Client: My target is the bacterial protein YhfA: MAEPKKVIARFVEGMEFHTTTGSGHCVVTDAGEKAGGKNRGPSPMELLLVGMAGCTGVDVVDILRKKRVEFKGLEVRVEAKRAETYPMVYTDIDIVYSVRGKDVSEHAVKQAIHLSEAKYCSASIMLGKTAKINTQYEIIAE

My starting minibinder is: NQEEEEELEDLENEIEDLEDLIEYLKENGYPEEYRKAIRILRKLRRQLRRLRRGERSEEEELKLEEEYFDLLMELEKQEPEIDRFMEEARRARQ

Structure prediction before any mutation:
């Protein structure tokens, strides 16, 4: 039985909100100045990308560990385009995974990314229903 | 080539880990998962033999990896200690 996840967003002023999560953390959102905000935090739409990067990043870490692949670092870079008309959803999302380490298996990295994108990353799967997701990776030897 | 060597090593490690997991499942009363793990082990061993013969199918490989990881992820949800057991078993073999 899964308990629902909860957040409470409280209006502060302008376009700024402070949201408390059920896990006990506070997140600030705002809009950029061109959109009428004061850039006091990421935009709500940017947080969707933060969630995607974090979700798939955790999957890749977990899968590489299960494959007994050691690495020193992982970076997940995400760029996204929005539709030009309302509701301006994400239409194209480019993801680049950078895995840093000594003797990192490229085969294992390819499989970890595949498993995350095809099966386990809830955020990528949700966003992938409305956006085309393009994926690249690199391995940085150290 | 290097990609084939990496694939072989990955598959061999997965087989060893699954063999340890099968013993865990048998000893701890997970009969349905035990039978599923046995079926997956059979498929991994067949894939290893095919790969050693130079027979590769990326599509079949990915599907099998999905089955294997589905088992692992589902078991981890039910029994979080499985990851620790697998890590300790691997260490003991070395």
């Amino acid at each position: 039985m899964a308990e629902p996840k909860k957040v409470i967003a409280r209006f502060v002023e302008g376009m700024e909100f402070h949201t408390t999560t059920g896990s006990g953390h506070c997140v600030v959102t705002d809009a950029g100045e061109k959109a009428g905000g004061k850039n006091r935090g990421p935009s709500p739409m940017e947080l969707l990308l933060v969630g995607m990067a974090g979700c798939t990043g955790v999957d890749v870490v977990d899968i590489l560990r299960k494959k007994r692949v050691e690495f020193k670092g992982l970076e997940v870079r995400v760029e996204a385009k929005r539709a030009e008309t309302y509701p301006m959803v994400y239409t194209d999302i480019d993801i680049v995974y950078s895995v840093r380490g000594k003797d990192v298996s490229e085969h294992a990295v390819k499989q970890a990314i595949h498993l995350s994108e095809a099966k386990y990353c809830s955020a990528s799967i949700m966003l992938g229903k409305t956006a085309k997701i393009n994926t690249q990776y690199e391995i940085i030897a150290e | 080539n290097q990609e084939e060597e990496e694939e072989l090593e990955d598959l061999e490690n997965e087989i060893e880990d699954l063999e340890d997991l099968i013993e865990y499942l048998k000893e701890n009363g997970y009969p349905e998962e035990y039978r599923k793990a046995i079926r997956i082990l059979r498929k991994l061993r067949r894939q290893l033999r095919r790969l050693r013969r130079g027979e590769r199918s990326e599509e079949e490989e990915l599907k099998l990896e999905e089955e294997y990881f589905d088992l692992l992820m589902e078991l981890e949800k039910q029994e979080p200690e499985i990851d620790r057991f697998m890590e300790e078993a691997r260490r003991a073999r070395q």

How does it sit?

Consultant: Every structure and binding effect here is a model's prediction, with no assay behind it. Binder helix 1 lines target K67, R68 and H107 with acidic side chains. On helix 3, F69 nestles among target I63, K66, K67, L115 and Y120, while helix 4 reaches target K66 and R68.

Client: Is E7Q+E33Q worth it for the binder? E7 rests against target H107; E33 has no lasting contact.

Consultant: Not for binding; no change is expected. Q7 still meets H107, suggesting that contact needs no charge.

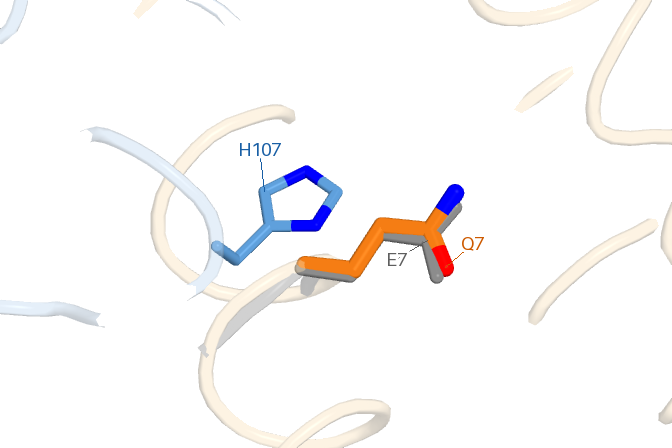
E7Q beside target H107, with the old side chain gray, the new orange and target residues blue. Each close-up shows one of several predicted models, with close polar atoms joined by dashes; the discussion ignores those that don't recur across predictions.

Client: Could E65L+D70M tighten the hold? E65 pairs with target K67 and touches Q111; D70 bonds to target K119 and Y120.

Consultant: No, a looser hold is predicted. Both replacements still touch the target, but the salt bridges disappear, so those lysines probably prefer acidic partners.

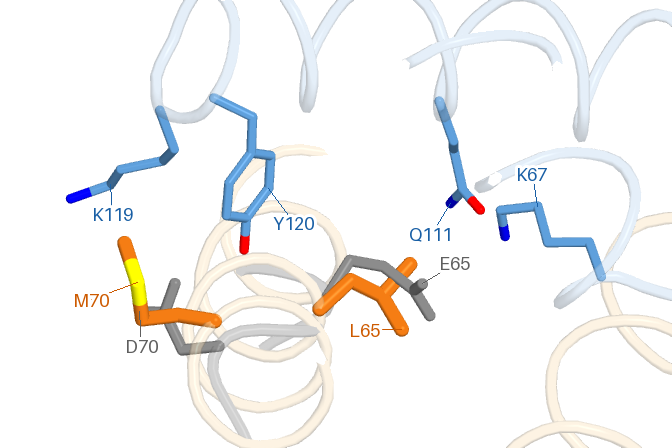
E65L+D70M with target K67, Q111, K119 and Y120.

Client: Does E7V+L62M sacrifice binding strength? E7 touches target H107, and L62 target H114.

Consultant: No, predicted strength improves, making this the working design. V7 keeps its contact, while M62 spans target Q111 and H114. Broader packing may help, though neither substitution is tested alone.

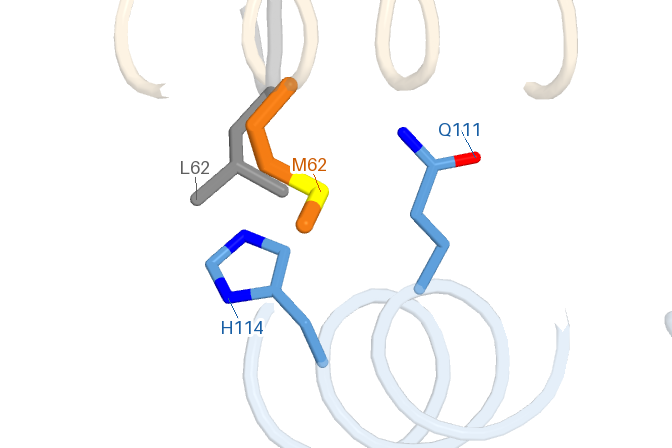
L62M with target Q111 and H114.

Client: Should M62F+M73F count as a gain-of-binding mutant? M62 lies against target Q111 and H114, M73 against target Y120.

Consultant: No, it is predicted to be neutral and isn't kept. F62 covers target H114, L115 and A118, and F73 adds target K66. Binder E66 loses its hydrogen bond to H114, perhaps offsetting that packing.

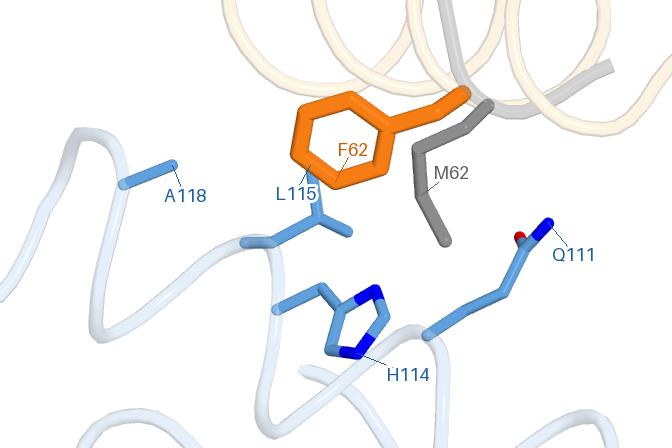
M62F with target Q111, H114, L115 and A118.

Client: Is D10N+E66V worthwhile? D10 bonds to target K67 and H107; E66 hydrogen-bonds to target H114 and touches L115 and K119.

Consultant: Probably not; binding is predicted to fall. N10 keeps only a hydrogen bond to K67, and V66 merely grazes the target. Either loss of contact could be responsible.

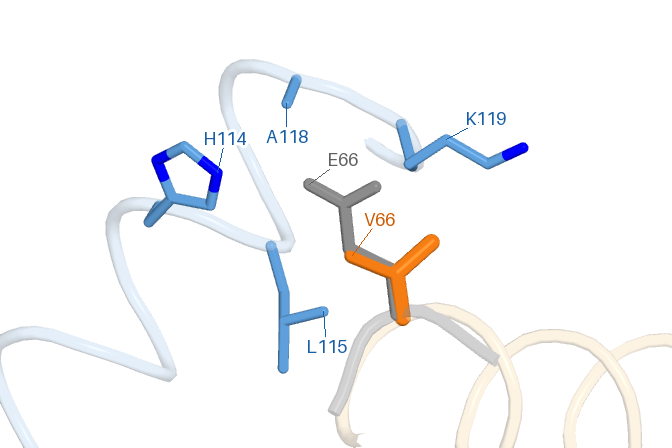
E66V with target H114, L115, A118 and K119.

Client: Could V7I+F69A+D70E give a tighter hold? V7 touches target H107, F69 sits between target I63, L115 and Y120, and D70 bonds to target K119 and Y120.

Consultant: No, the predicted hold is far looser. No reliable binding arrangement emerges, so new contacts are unknown. Removing the large ring is a plausible cause.

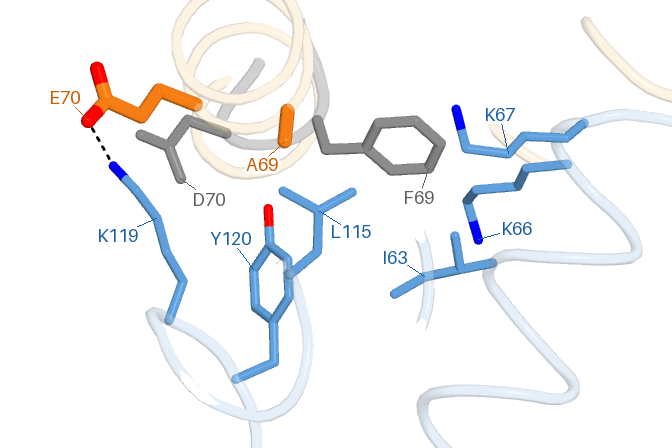
F69A+D70E with target I63, L115, K119 and Y120.

Client: Does M62E+I82P sacrifice strength? M62 rests on target Q111 and H114; I82, on helix 4, has no lasting contact.

Consultant: Yes, predicted strength falls. E62 keeps only H114, and P82 makes no stable contact. A charged side chain may pack less well than methionine here, or proline may disturb helix 4.

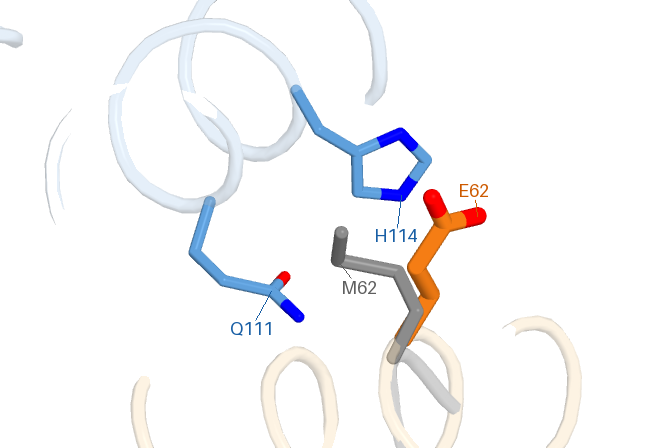
M62E with target Q111 and H114.

Client: Is F69R+R90S a gain-of-binding mutant? F69 fills the patch around target I63, L115 and Y120; R90 leans on target R68.

Consultant: No, a large loss is predicted. S90 hydrogen-bonds to R68, but R69 retains only the packing on target L115 and brings positive charge near target K67. That patch probably needs a large nonpolar occupant.

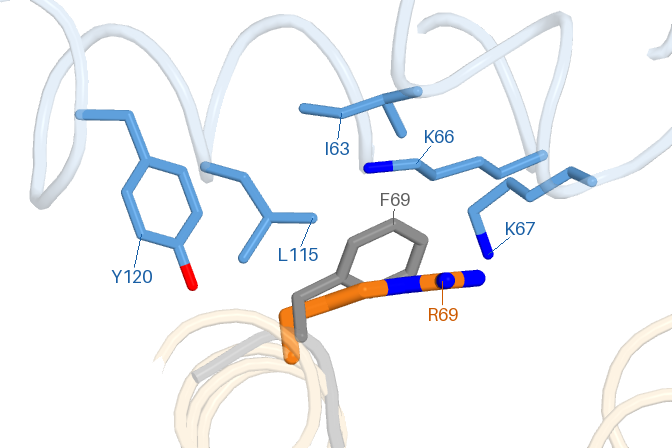
F69R with target I63, K66, K67, L115 and Y120.

Client: Is E5R+M62F+R93K worth making? Of these, only M62 has steady contacts, with target Q111 and H114.

Consultant: Probably, yes. A gain in binding is predicted, and this becomes the working design. F62 keeps both partners, and K93 meets target R68 despite their like charges. The ring may suit H114, but M62F also appears in a neutral mutant, so the credit is uncertain.

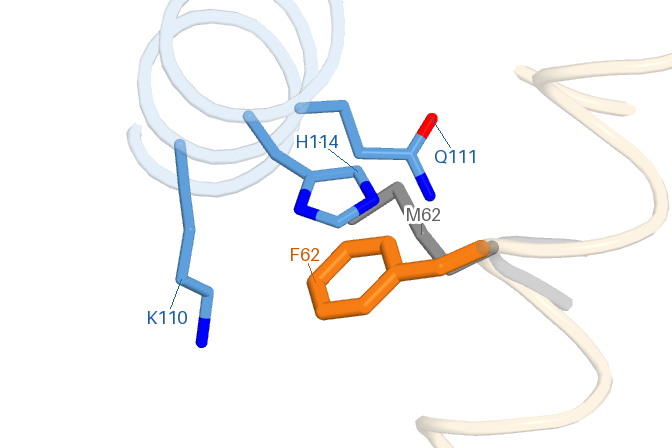
M62F with target K110, Q111 and H114.

Client: Could D10H+D17L tighten the hold? D10 pairs with target K67 and touches H107; D17 pairs with target R68.

Consultant: No, a much looser hold is expected. H10 hydrogen-bonds to target K67 and Q111, and L17 rests on R68, apparently poor compensation for the lost salt bridges.

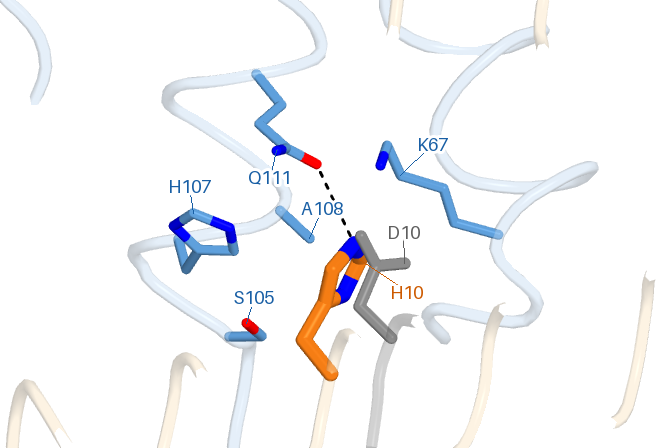
D10H with target K67, H107, A108 and Q111.

Client: Does F62S+E66N+R90D cost strength? F62 touches target Q111 and H114; E66 meets target H114, L115 and K119; R90 contacts target K66.

Consultant: Yes, predicted strength falls sharply. S62 hydrogen-bonds to H114, N66 keeps only K119, and D90 pairs with target R68. Lost packing along the target helix probably outweighs the new bonds.

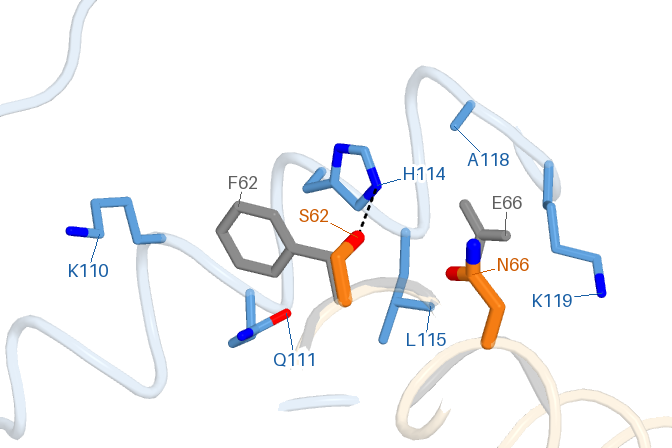
F62S+E66N with target Q111, H114, L115 and K119.

Client: Should D10N+M73F be considered a gain? D10 contacts target K67 and H107; M73 touches target Y120.

Consultant: No, predicted binding is about the same, and the working design stays. N10 trades a salt bridge for a hydrogen bond, while F73 adds target K66. The effects may cancel.

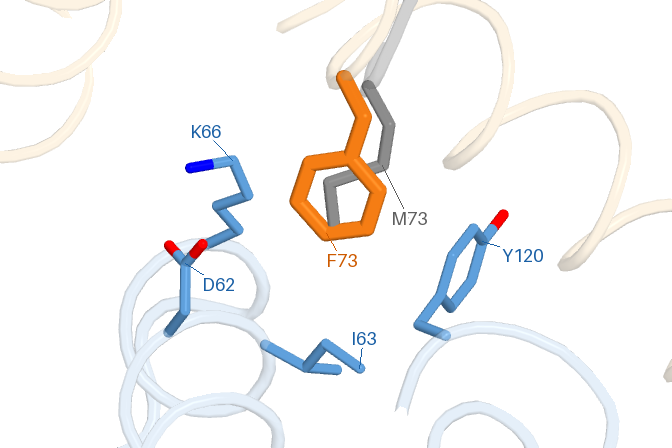
M73F with target D62, I63, K66 and Y120.

Client: I'm thinking about E6L+D17E+D83E. E6 hydrogen-bonds to target S105 and the backbone of E106 and H107. D17 pairs with target R68; D83 brushes target K66. Worth it?

Consultant: Probably not; a steep drop is predicted. E17 keeps the salt bridge and E83 has no stable partner. L6 touches S105, but its side chain cannot hydrogen-bond, which is the likeliest cause.

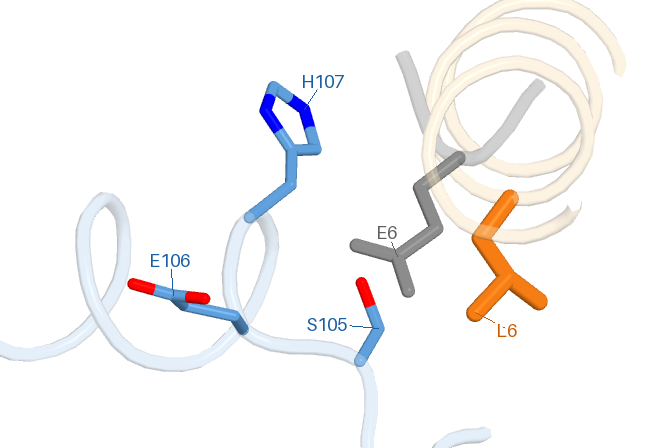
E6L with target S105, E106 and H107.

Client: Could E16D+F62P+E76L give a tighter hold? E16 pairs with target R68, F62 touches target Q111 and H114, and E76 pairs with target K66 near D62.

Consultant: No, a far looser hold is predicted. D16 keeps its salt bridge, but P62 and L76 hardly reach the target. Proline may also distort helix 3.

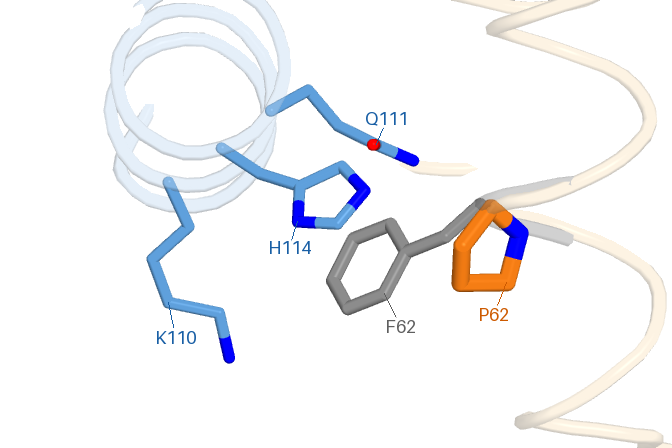
F62P with target K110, Q111 and H114.

Client: Does E66V+M73F sacrifice strength? E66 contacts target H114, L115 and K119; M73 touches target Y120.

Consultant: No, predicted strength improves, and this becomes the working design. V66 makes a backbone hydrogen bond to Y120, and F73 spans target I63, K66 and Y120. Reaching I63 may matter, since the neutral F73 mutants lack that contact. E66V also appears in a mutant predicted to be weaker, so context seems important.

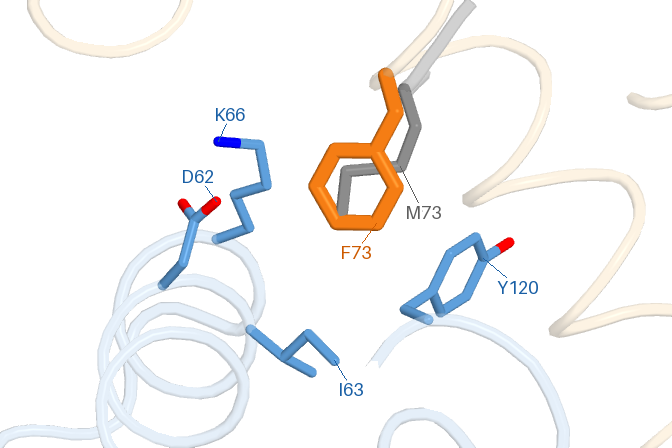
M73F with target D62, I63, K66 and Y120.

Client: Should D10F+R90W count as a gain-of-binding mutant? D10 pairs with target K67 and touches H107; R90 hydrogen-bonds to the backbone of target K66.

Consultant: No, it is predicted to lose binding. F10 spreads over target K67, V69, S105, H107 and A108, and W90 meets target R68. However, the D10 salt bridge and binder E6's bonds to the target backbone vanish, probably outweighing the extra packing.

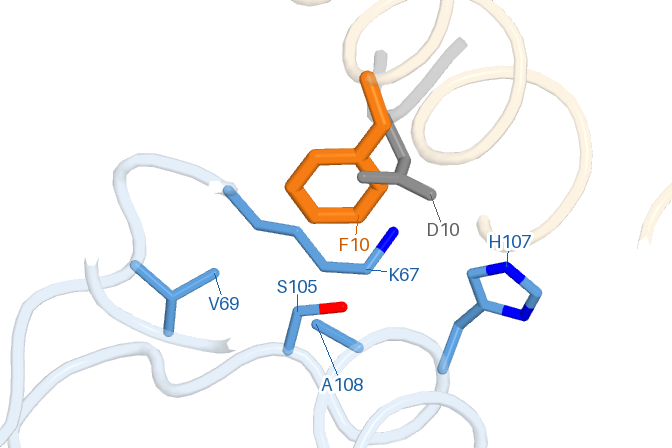
D10F with target K67, V69, S105, H107 and A108.

Client: Which design comes out best?

Consultant: The one carrying E5R+E7V+L62F+E66V+M73F+R93K, predicted to bind far better than the start, with a confidently modelled interface: NQEEREVLEDLENEIEDLEDLIEYLKENGYPEEYRKAIRILRKLRRQLRRLRRGERSEEEEFKLEVEYFDLLFELEKQEPEIDRFMEEARRAKQ

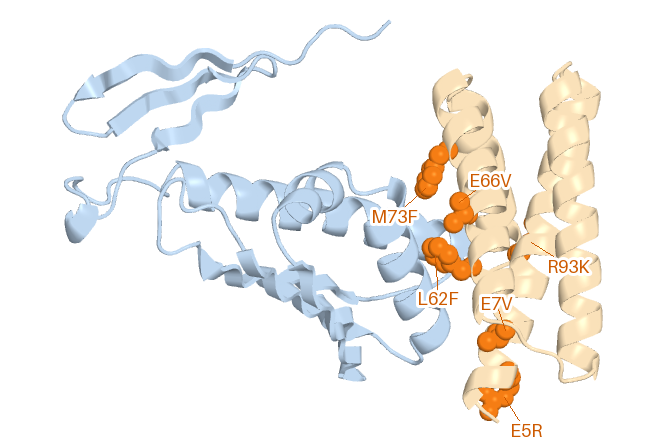
The final complex, with the target pale blue, the binder pale orange and side chains differing from the start as orange spheres.

Client: What does this target want from a binder?

Consultant: The predictions favor a nonpolar center on helix 3: F69 and F73 against target I63, K66 and Y120, and phenylalanine or methionine at binder position 62 against target H114. Around it, they favor acidic side chains: D10 and E65 for target K67, D17 for target R68, D70 for target K119, and E6 for the target backbone at E106 and H107.

They disfavor alanine or arginine at binder position 69, glutamate, serine or proline at 62, and trading those acids for hydrophobic bulk. Every mutant combines substitutions, so each single-position preference remains an inference.